The target is the histidine triad (HIT) protein of Corynebacterium otitidis.

Target sequence: MSSVFSKIIAGELPGRFVYRTDTVAAFLTIEPVAYGHTLVVPVEEVDKWTDLSPELWAEVSRVARLVGRAVEESFECERAGLLIAGFEVPHAHVHVFPASDMSGYSLAAALSPDETDDAKMDDAAEKLRRALGTDSDGRPA

Starting nanobody, numbered sequentially along the chain: QVQLQESGGGLVQAGGSLRLSCAVSGILVSRYFTYWYRQAPGKQRELVAIILPKGGAMYADSAKGRFTISRDNTKNTVYLQMDNLKPEDTAVYYCNAERGRDDYWGQGTQVTVSS

A model of the two together, with the target as the first chain:
Amino acid sequence: MSSVFSKIIAGELPGRFVYRTDTVAAFLTIEPVAYGHTLVVPVEEVDKWTDLSPELWAEVSRVARLVGRAVEESFECERAGLLIAGFEVPHAHVHVFPASDMSGYSLAAALSPDETDDAKMDDAAEKLRRALGTDSDGRPA
Amino acid sequence: QVQLQESGGGLVQAGGSLRLSCAVSGILVSRYFTYWYRQAPGKQRELVAIILPKGGAMYADSAKGRFTISRDNTKNTVYLQMDNLKPEDTAVYYCNAERGRDDYWGQGTQVTVSS
Repeated sequence: MSSVFSKIIAGELPGRFVYRTDTVAAFLTIEPVAYGHTLVVPVEEVDKWTDLSPELWAEVSRVARLVGRAVEESFECERAGLLIAGFEVPHAHVHVFPASDMSGYSLAAALSPDETDDAKMDDAAEKLRRALGTDSDGRPA
Repeated sequence: QVQLQESGGGLVQAGGSLRLSCAVSGILVSRYFTYWYRQAPGKQRELVAIILPKGGAMYADSAKGRFTISRDNTKNTVYLQMDNLKPEDTAVYYCNAERGRDDYWGQGTQVTVSS
């Protein structure tokens, strides 16, 4: 079965894409640690990030850096945080999020569904798209 | 042993409502990505909705605004509330629990919507 990220990339589930190419997609998580929390995901479904080809890892890393700069530009934070875990979904993904201290690195402290606001999620995606220079589907100009 | 048991299907008139249940044993459903899929006769199985471990929900376009996925952790059960049902919602509905390499399926429950 395809992963939940592959389903989002394929359009079977909705996603708030902020940056996407033929090989990498970046979209907001619906359980963010802070608004602007983005997942950078290879389109190819590879379980562990250490199993990515050097070329695909370079592209994932390049997009993660772009998203991190967009996060710092768009949200009040000390810096963009970067984290890879991967214990729940066997599809490599890089977490990029606004952080102001180590408490921002807790995926367990992510906002619940009752704590997220669709209007704020839409606004976060639009801010990131503006900073990244991408259209409403996350495609670069 | 892990078991997923769907229930709550049946015959309903168009415009009506049904609530499907997926009772889960052998795992804590709150640790899993839980999906509802449906399959109409002669068609491919399609995704309807997903609930994530922390309770976030996402819906396929066909379900948005009419269907609601939810979970009761004390009963270890996932629900699909289906409102304003249409004949095109007629299908066998399956629940699926997924985490890492774990992938568990129920046997399905029939929903039939008459005009």

All structures and binding outcomes here are computed, not measured.

What happens with alanine in place of the nanobody's Val29 and leucine in place of its Lys54? Val29 has no lasting target contact. Lys54 lies against target Glu31 and Ala110 and hydrogen-bonds to the backbone of target Ala108.

Prediction: The calculation favors the pair, and both mutations are kept. Leu54 gives up the Ala108 bond but retains the packing and a backbone hydrogen bond to Glu31. Ala29 stays off the interface, so leucine is the likelier cause, though neither is tested alone.

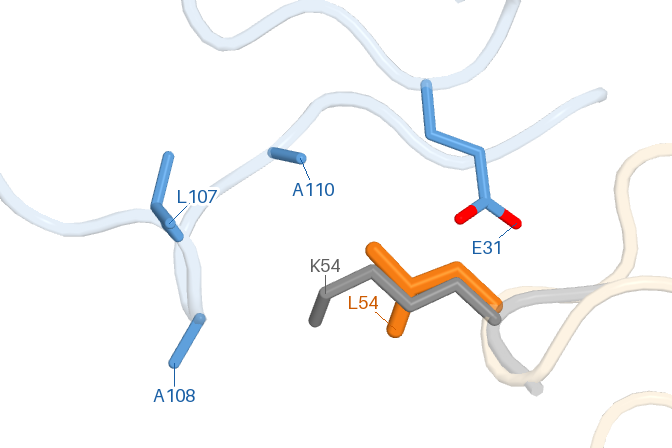
Leucine (orange) in place of Lys54 (gray), with target Glu31, Ala108 and Ala110 (blue). Only one of the repeated predictions is pictured each time, with dashes for its possible hydrogen bonds; the discussion ignores those that don't recur across predictions.

How about tyrosine in place of Gly55, whose backbone bonds to target Glu31, with valine in place of Glu98, which grazes target Met1?

Prediction: Predicted affinity falls sharply against the best design so far. Tyr55 meets target Pro113 but loses the Glu31 bond, and Val98 makes no stable contact. The ring may displace the CDR2 loop, although either mutation could be responsible.

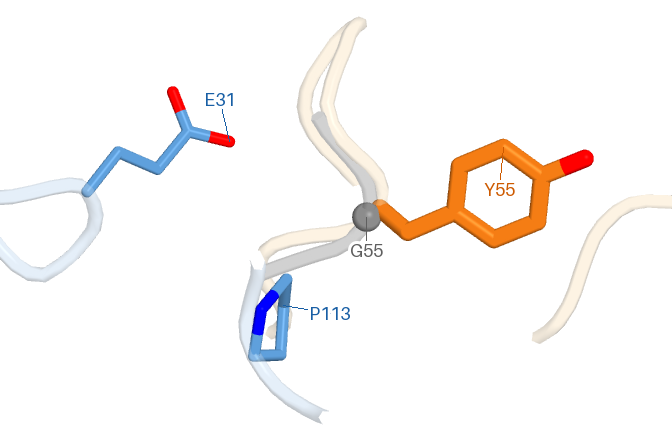
Tyrosine in place of Gly55, with target Glu31 and Pro113.

Binder Pro53 only brushes target Glu31 and Glu88. What does leucine in its place do?

Prediction: The design is far less likely to bind, by the model. Leu53 rests against Glu88, while binder Tyr37 loses its hydrogen bond to target Lys7. Proline's rigidity may matter more than added contact.

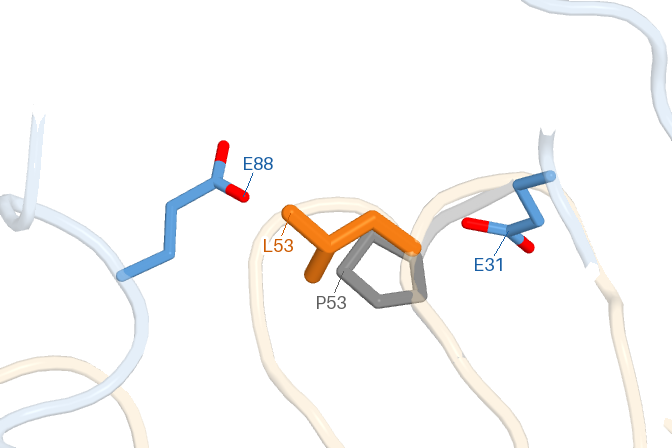
Leucine in place of Pro53, with target Glu31 and Glu88.

What follows from leucine in place of Ile50, which sits against target Val4 and Leu13, plus isoleucine in place of Gly56, whose backbone bonds to target Glu31?

Prediction: The predicted effect is negative. Leu50 hardly reaches its partners. Ile56 touches target Ile30 and Pro113, but binder positions 54 and 56 lose their Glu31 bonds. Looser packing and a crowded loop may both contribute.

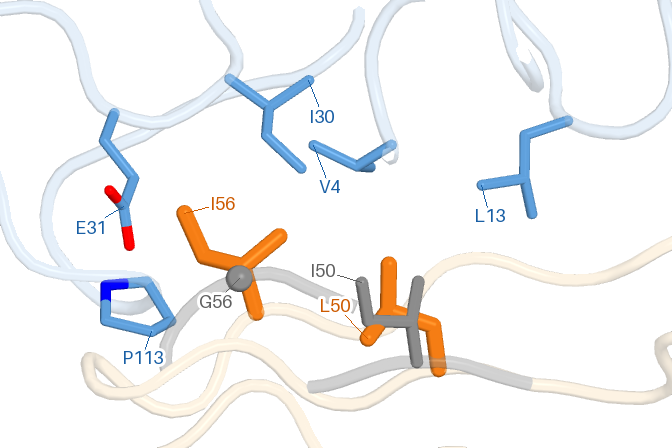
Isoleucine in place of Gly56 and leucine in place of Ile50, with target Val4, Leu13, Ile30 and Glu31.

Binder Met58 covers target Ile8, Leu13 and Ile30. How does leucine fare in its place?

Prediction: Predicted affinity rises, making this the best design so far. Leu58 holds those contacts and adds target Pro14, although binder Tyr37 loses its bond to target Lys7. Leucine is less flexible than methionine and probably settles onto this hydrophobic patch at less cost.

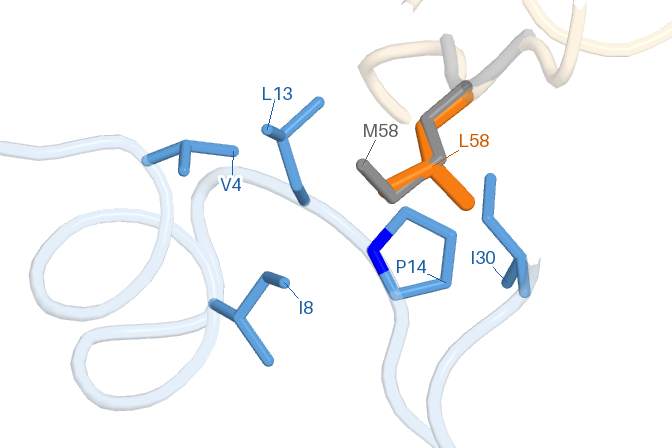
Leucine in place of Met58, with target Ile8, Leu13, Pro14 and Ile30.

And aspartate in place of Gly56, which now just skims target Ile30, Glu31 and Pro113?

Prediction: It is strongly disfavored by the calculation. Asp56 presses on Ile30 and Pro113 but brings its negative charge near Glu31. Repulsion is plausible, and the earlier isoleucine trial suggests that bulk may be unwelcome too.

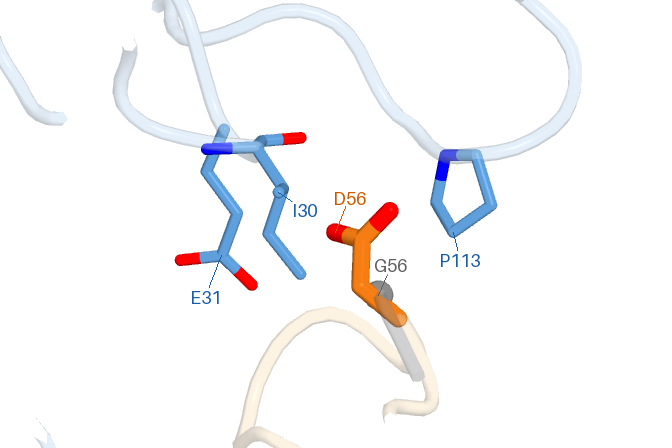
Aspartate in place of Gly56, with target Ile30, Glu31 and Pro113.

In CDR1, Phe33 leans on target Glu88 and Val89. What comes of asparagine in its place?

Prediction: Predicted affinity falls steeply. Asn33 scarcely reaches either residue, presumably because a short amide cannot cover the surface that a ring does.

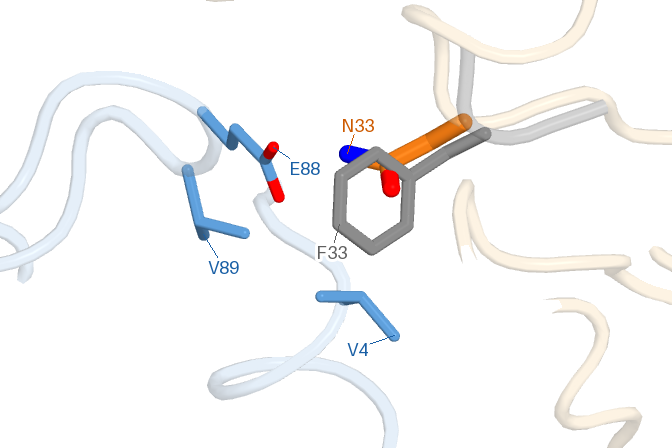
Asparagine in place of Phe33, with target Val4, Glu88 and Val89.

What about leucine in place of Ile50 with valine in place of Leu58? Between them, the old residues cover target Val4, Ile8, Leu13, Pro14 and Ile30.

Prediction: The predicted effect is strongly negative. Leu50 only grazes Val4 and Leu13, and Val58 lets go of Ile8 and Ile30. The patch appears to demand shape and reach as well as hydrophobicity.

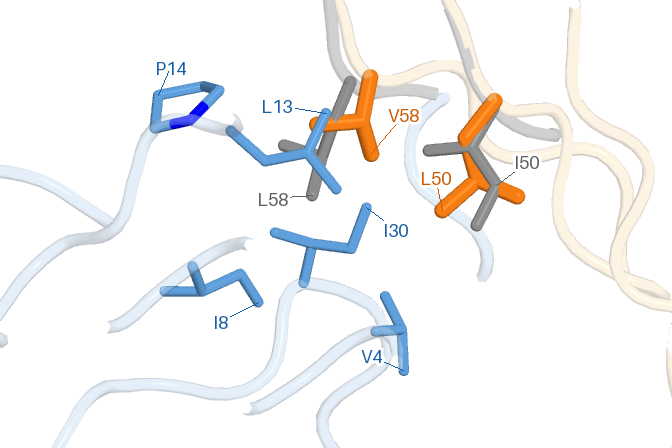
Valine in place of Leu58 and leucine in place of Ile50, with target Val4, Ile8, Leu13 and Ile30.

Binder Leu54 touches target Ala110 and Glu31, bonding to the latter through its backbone. What if proline takes its place?

Prediction: By the model, binding becomes much less likely. Pro54 still touches Glu31 but loses the bond and Ala110, and binder Arg99 loses its salt bridge to target Glu88. Proline lacks a backbone NH and restricts the chain, which probably disturbs the loop.

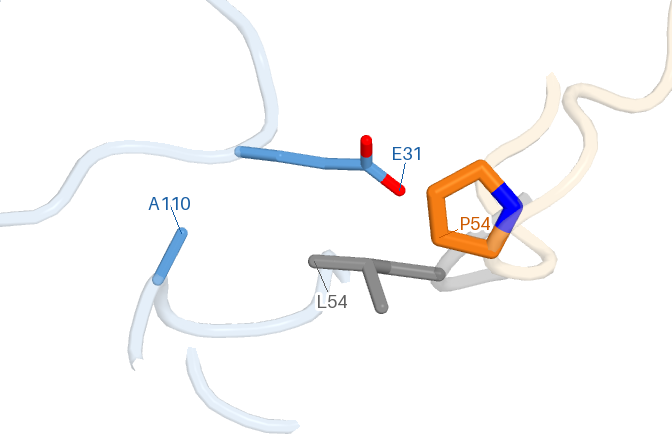
Proline in place of Leu54, with target Glu31 and Ala110.

How does the design respond to methionine in place of both Ile50, which contacts target Val4 and Leu13, and Ala57, which brushes target Ile30?

Prediction: The calculation heavily disfavors the pair. The contacts are essentially unchanged and do not explain the result.

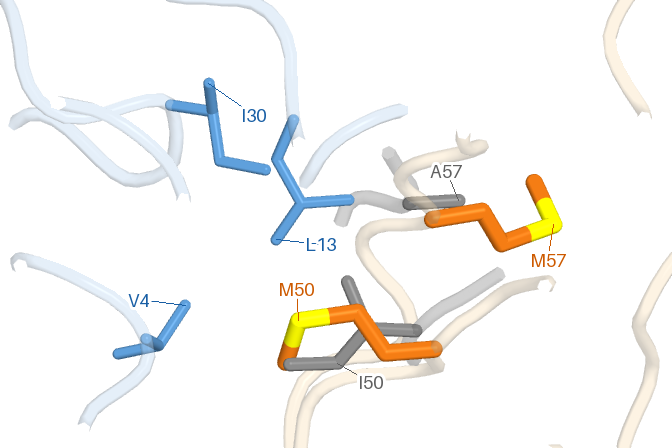
Methionine in place of Ile50 and Ala57, with target Val4, Leu13 and Ile30.

In CDR3, Gly100 hydrogen-bonds backbone to backbone with target Glu88. What does aspartate in its place bring?

Prediction: There is a large fall in predicted affinity. The bond survives, but Asp100 sits near target Asp47, and the like charges probably repel.

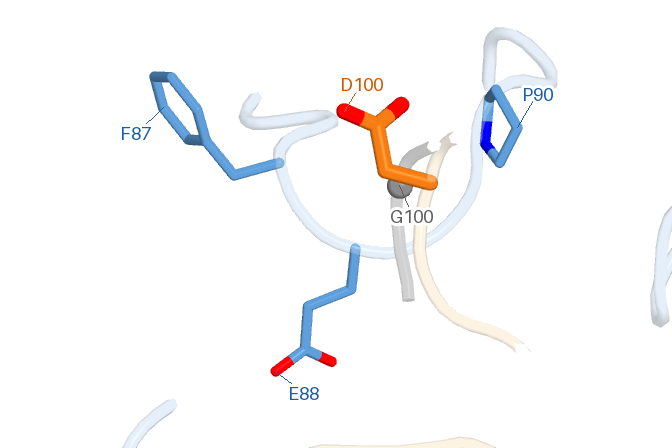
Aspartate in place of Gly100, with target Phe87, Glu88 and Pro90.

What of histidine in place of Phe33, the ring lying against target Glu88 and Val89?

Prediction: Predicted affinity falls. His33 keeps only Val89, although binder Tyr37 regains its bond to target Lys7. The smaller ring seems to do part of phenylalanine's job, fitting a milder loss than with asparagine.

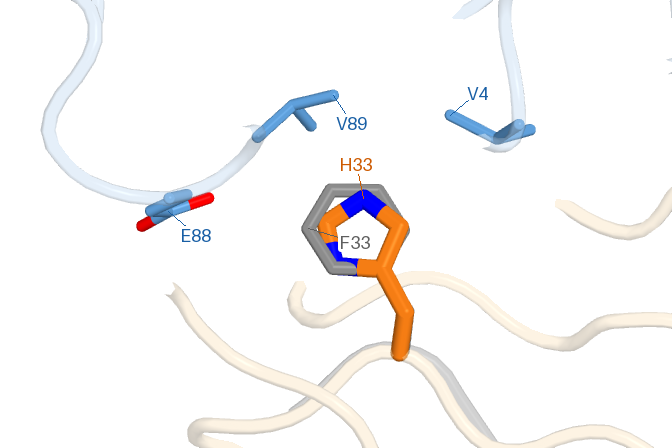
Histidine in place of Phe33, with target Val4, Glu88 and Val89.

And tyrosine in place of Phe33, against the same target Glu88 and Val89?

Prediction: The predicted effect is positive, and the mutation joins the best design so far. Tyr33 keeps both contacts, adds target Val4 and hydrogen-bonds to Glu88. Binder Tyr37 also recovers its bond to target Lys7. The likely advantage is a full-sized ring whose hydroxyl suits an acidic neighbor.

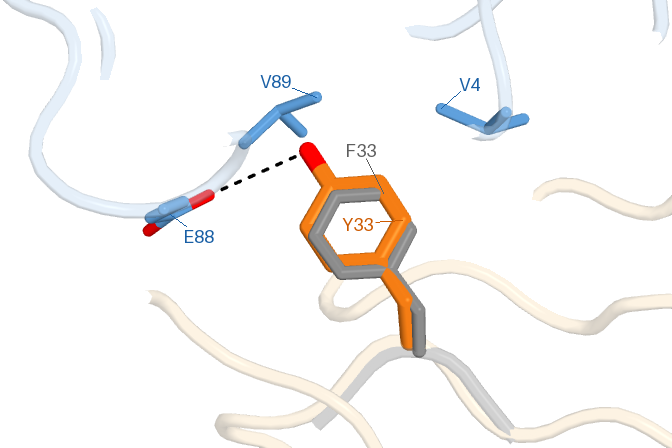
Tyrosine in place of Phe33, with target Val4, Glu88 and Val89.

What happens with isoleucine in place of Leu54, which contacts target Glu31 and Ala110?

Prediction: The design is much less likely to bind, by the model, which cannot place it reliably on the target. Branching next to the backbone may strain the loop, but there are no dependable contacts to confirm this.

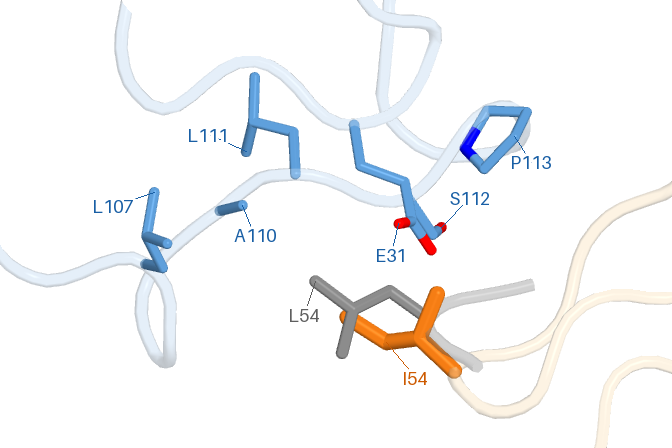
Isoleucine in place of Leu54, with target Glu31, Leu107 and Ala110.

How about phenylalanine in place of that same Leu54, with lysine in place of Arg99, the salt-bridge partner of target Glu88?

Prediction: The pair is strongly disfavored by the calculation. No trustworthy arrangement of the complex emerges, so a crowded loop cannot be told apart from a weakened salt bridge.

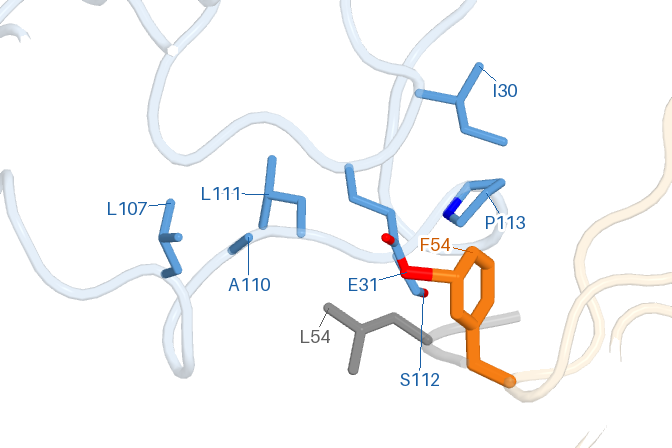
Phenylalanine in place of Leu54, with target Glu31, Leu107 and Ala110.

Binder Tyr59 lightly touches target Leu13 and Pro14. What does isoleucine in its place do?

Prediction: Predicted affinity falls. Ile59 keeps only a faint contact with Pro14, too small a change to explain the loss clearly.

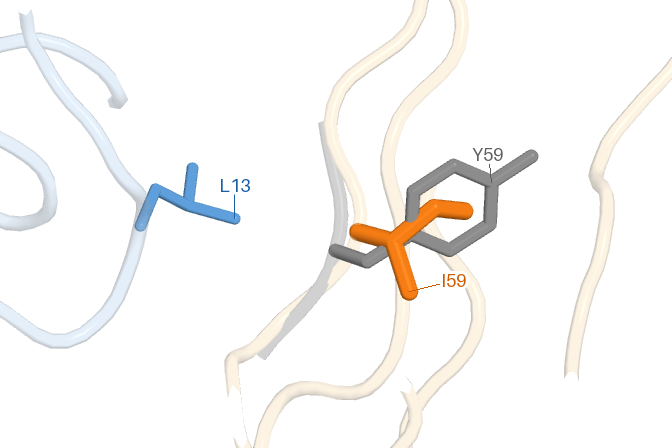
Isoleucine in place of Tyr59, with target Leu13.

What results from leucine in place of Pro53, which skims target Glu31 and Glu88, with threonine in place of Ala57, which skims target Ile30?

Prediction: The predicted effect is large and negative. Thr57 still only grazes Ile30. Leu53 meets Glu88, which loses its hydrogen bond with binder Tyr33 and its salt bridge with binder Arg99. Leucine is the likelier cause, given its earlier result alone.

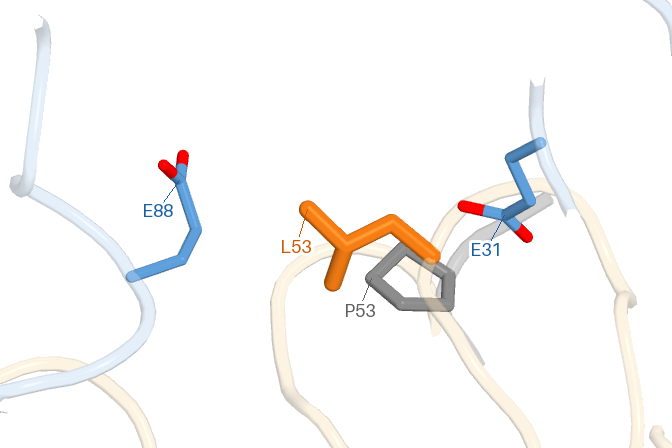
Leucine in place of Pro53, with target Glu31 and Glu88.

And glycine in place of Leu54, removing the side chain that lies against target Glu31 and Ala110?

Prediction: Predicted affinity is about unchanged, and Leu54 stays. Gly54 loses the packing but keeps its backbone bond to Glu31, while binder Gly56 loses its own. This suggests that backbone geometry matters more at position 54 than side-chain contact.

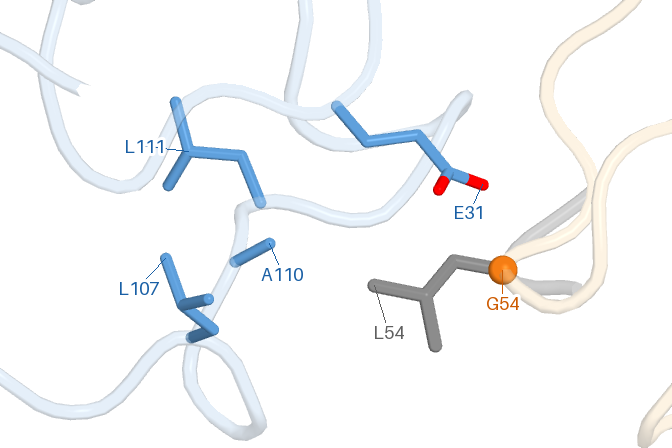
Glycine in place of Leu54, with target Glu31, Leu107 and Ala110.

The best design overall carries Ala29, Tyr33, Leu54 and Leu58. Its predicted affinity is far above that of the start, and its interface is modelled with confidence.

Final sequence: QVQLQESGGGLVQAGGSLRLSCAVSGILASRYYTYWYRQAPGKQRELVAIILPLGGALYADSAKGRFTISRDNTKNTVYLQMDNLKPEDTAVYYCNAERGRDDYWGQGTQVTVSS

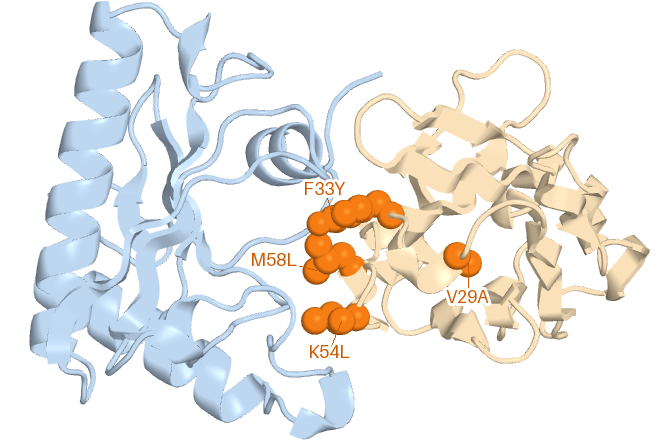
The final complex, with the target pale blue, the binder pale orange and side chains that differ from the start as orange spheres.

What, then, does this target want from a binder? The predictions favor closely fitted aliphatic side chains, binder Ile50 and Leu58, over target Val4, Ile8, Leu13, Pro14 and Ile30. Around target Glu88, they favor a large hydrogen-bonding ring, binder Tyr33, alongside the salt bridge from Arg99 and the backbone bond from Gly100. Beside target Glu31, they favor a CDR2 loop that offers its backbone, with proline at 53, leucine or glycine at 54, and glycines at 55 and 56.

They disfavor acidic side chains near target Glu31 or Asp47, smaller residues at binder position 33, proline or isoleucine at 54, and probably bulk at 55 and 56. In these predictions, new packing from the tip of CDR2 does not make up for the contacts it disturbs.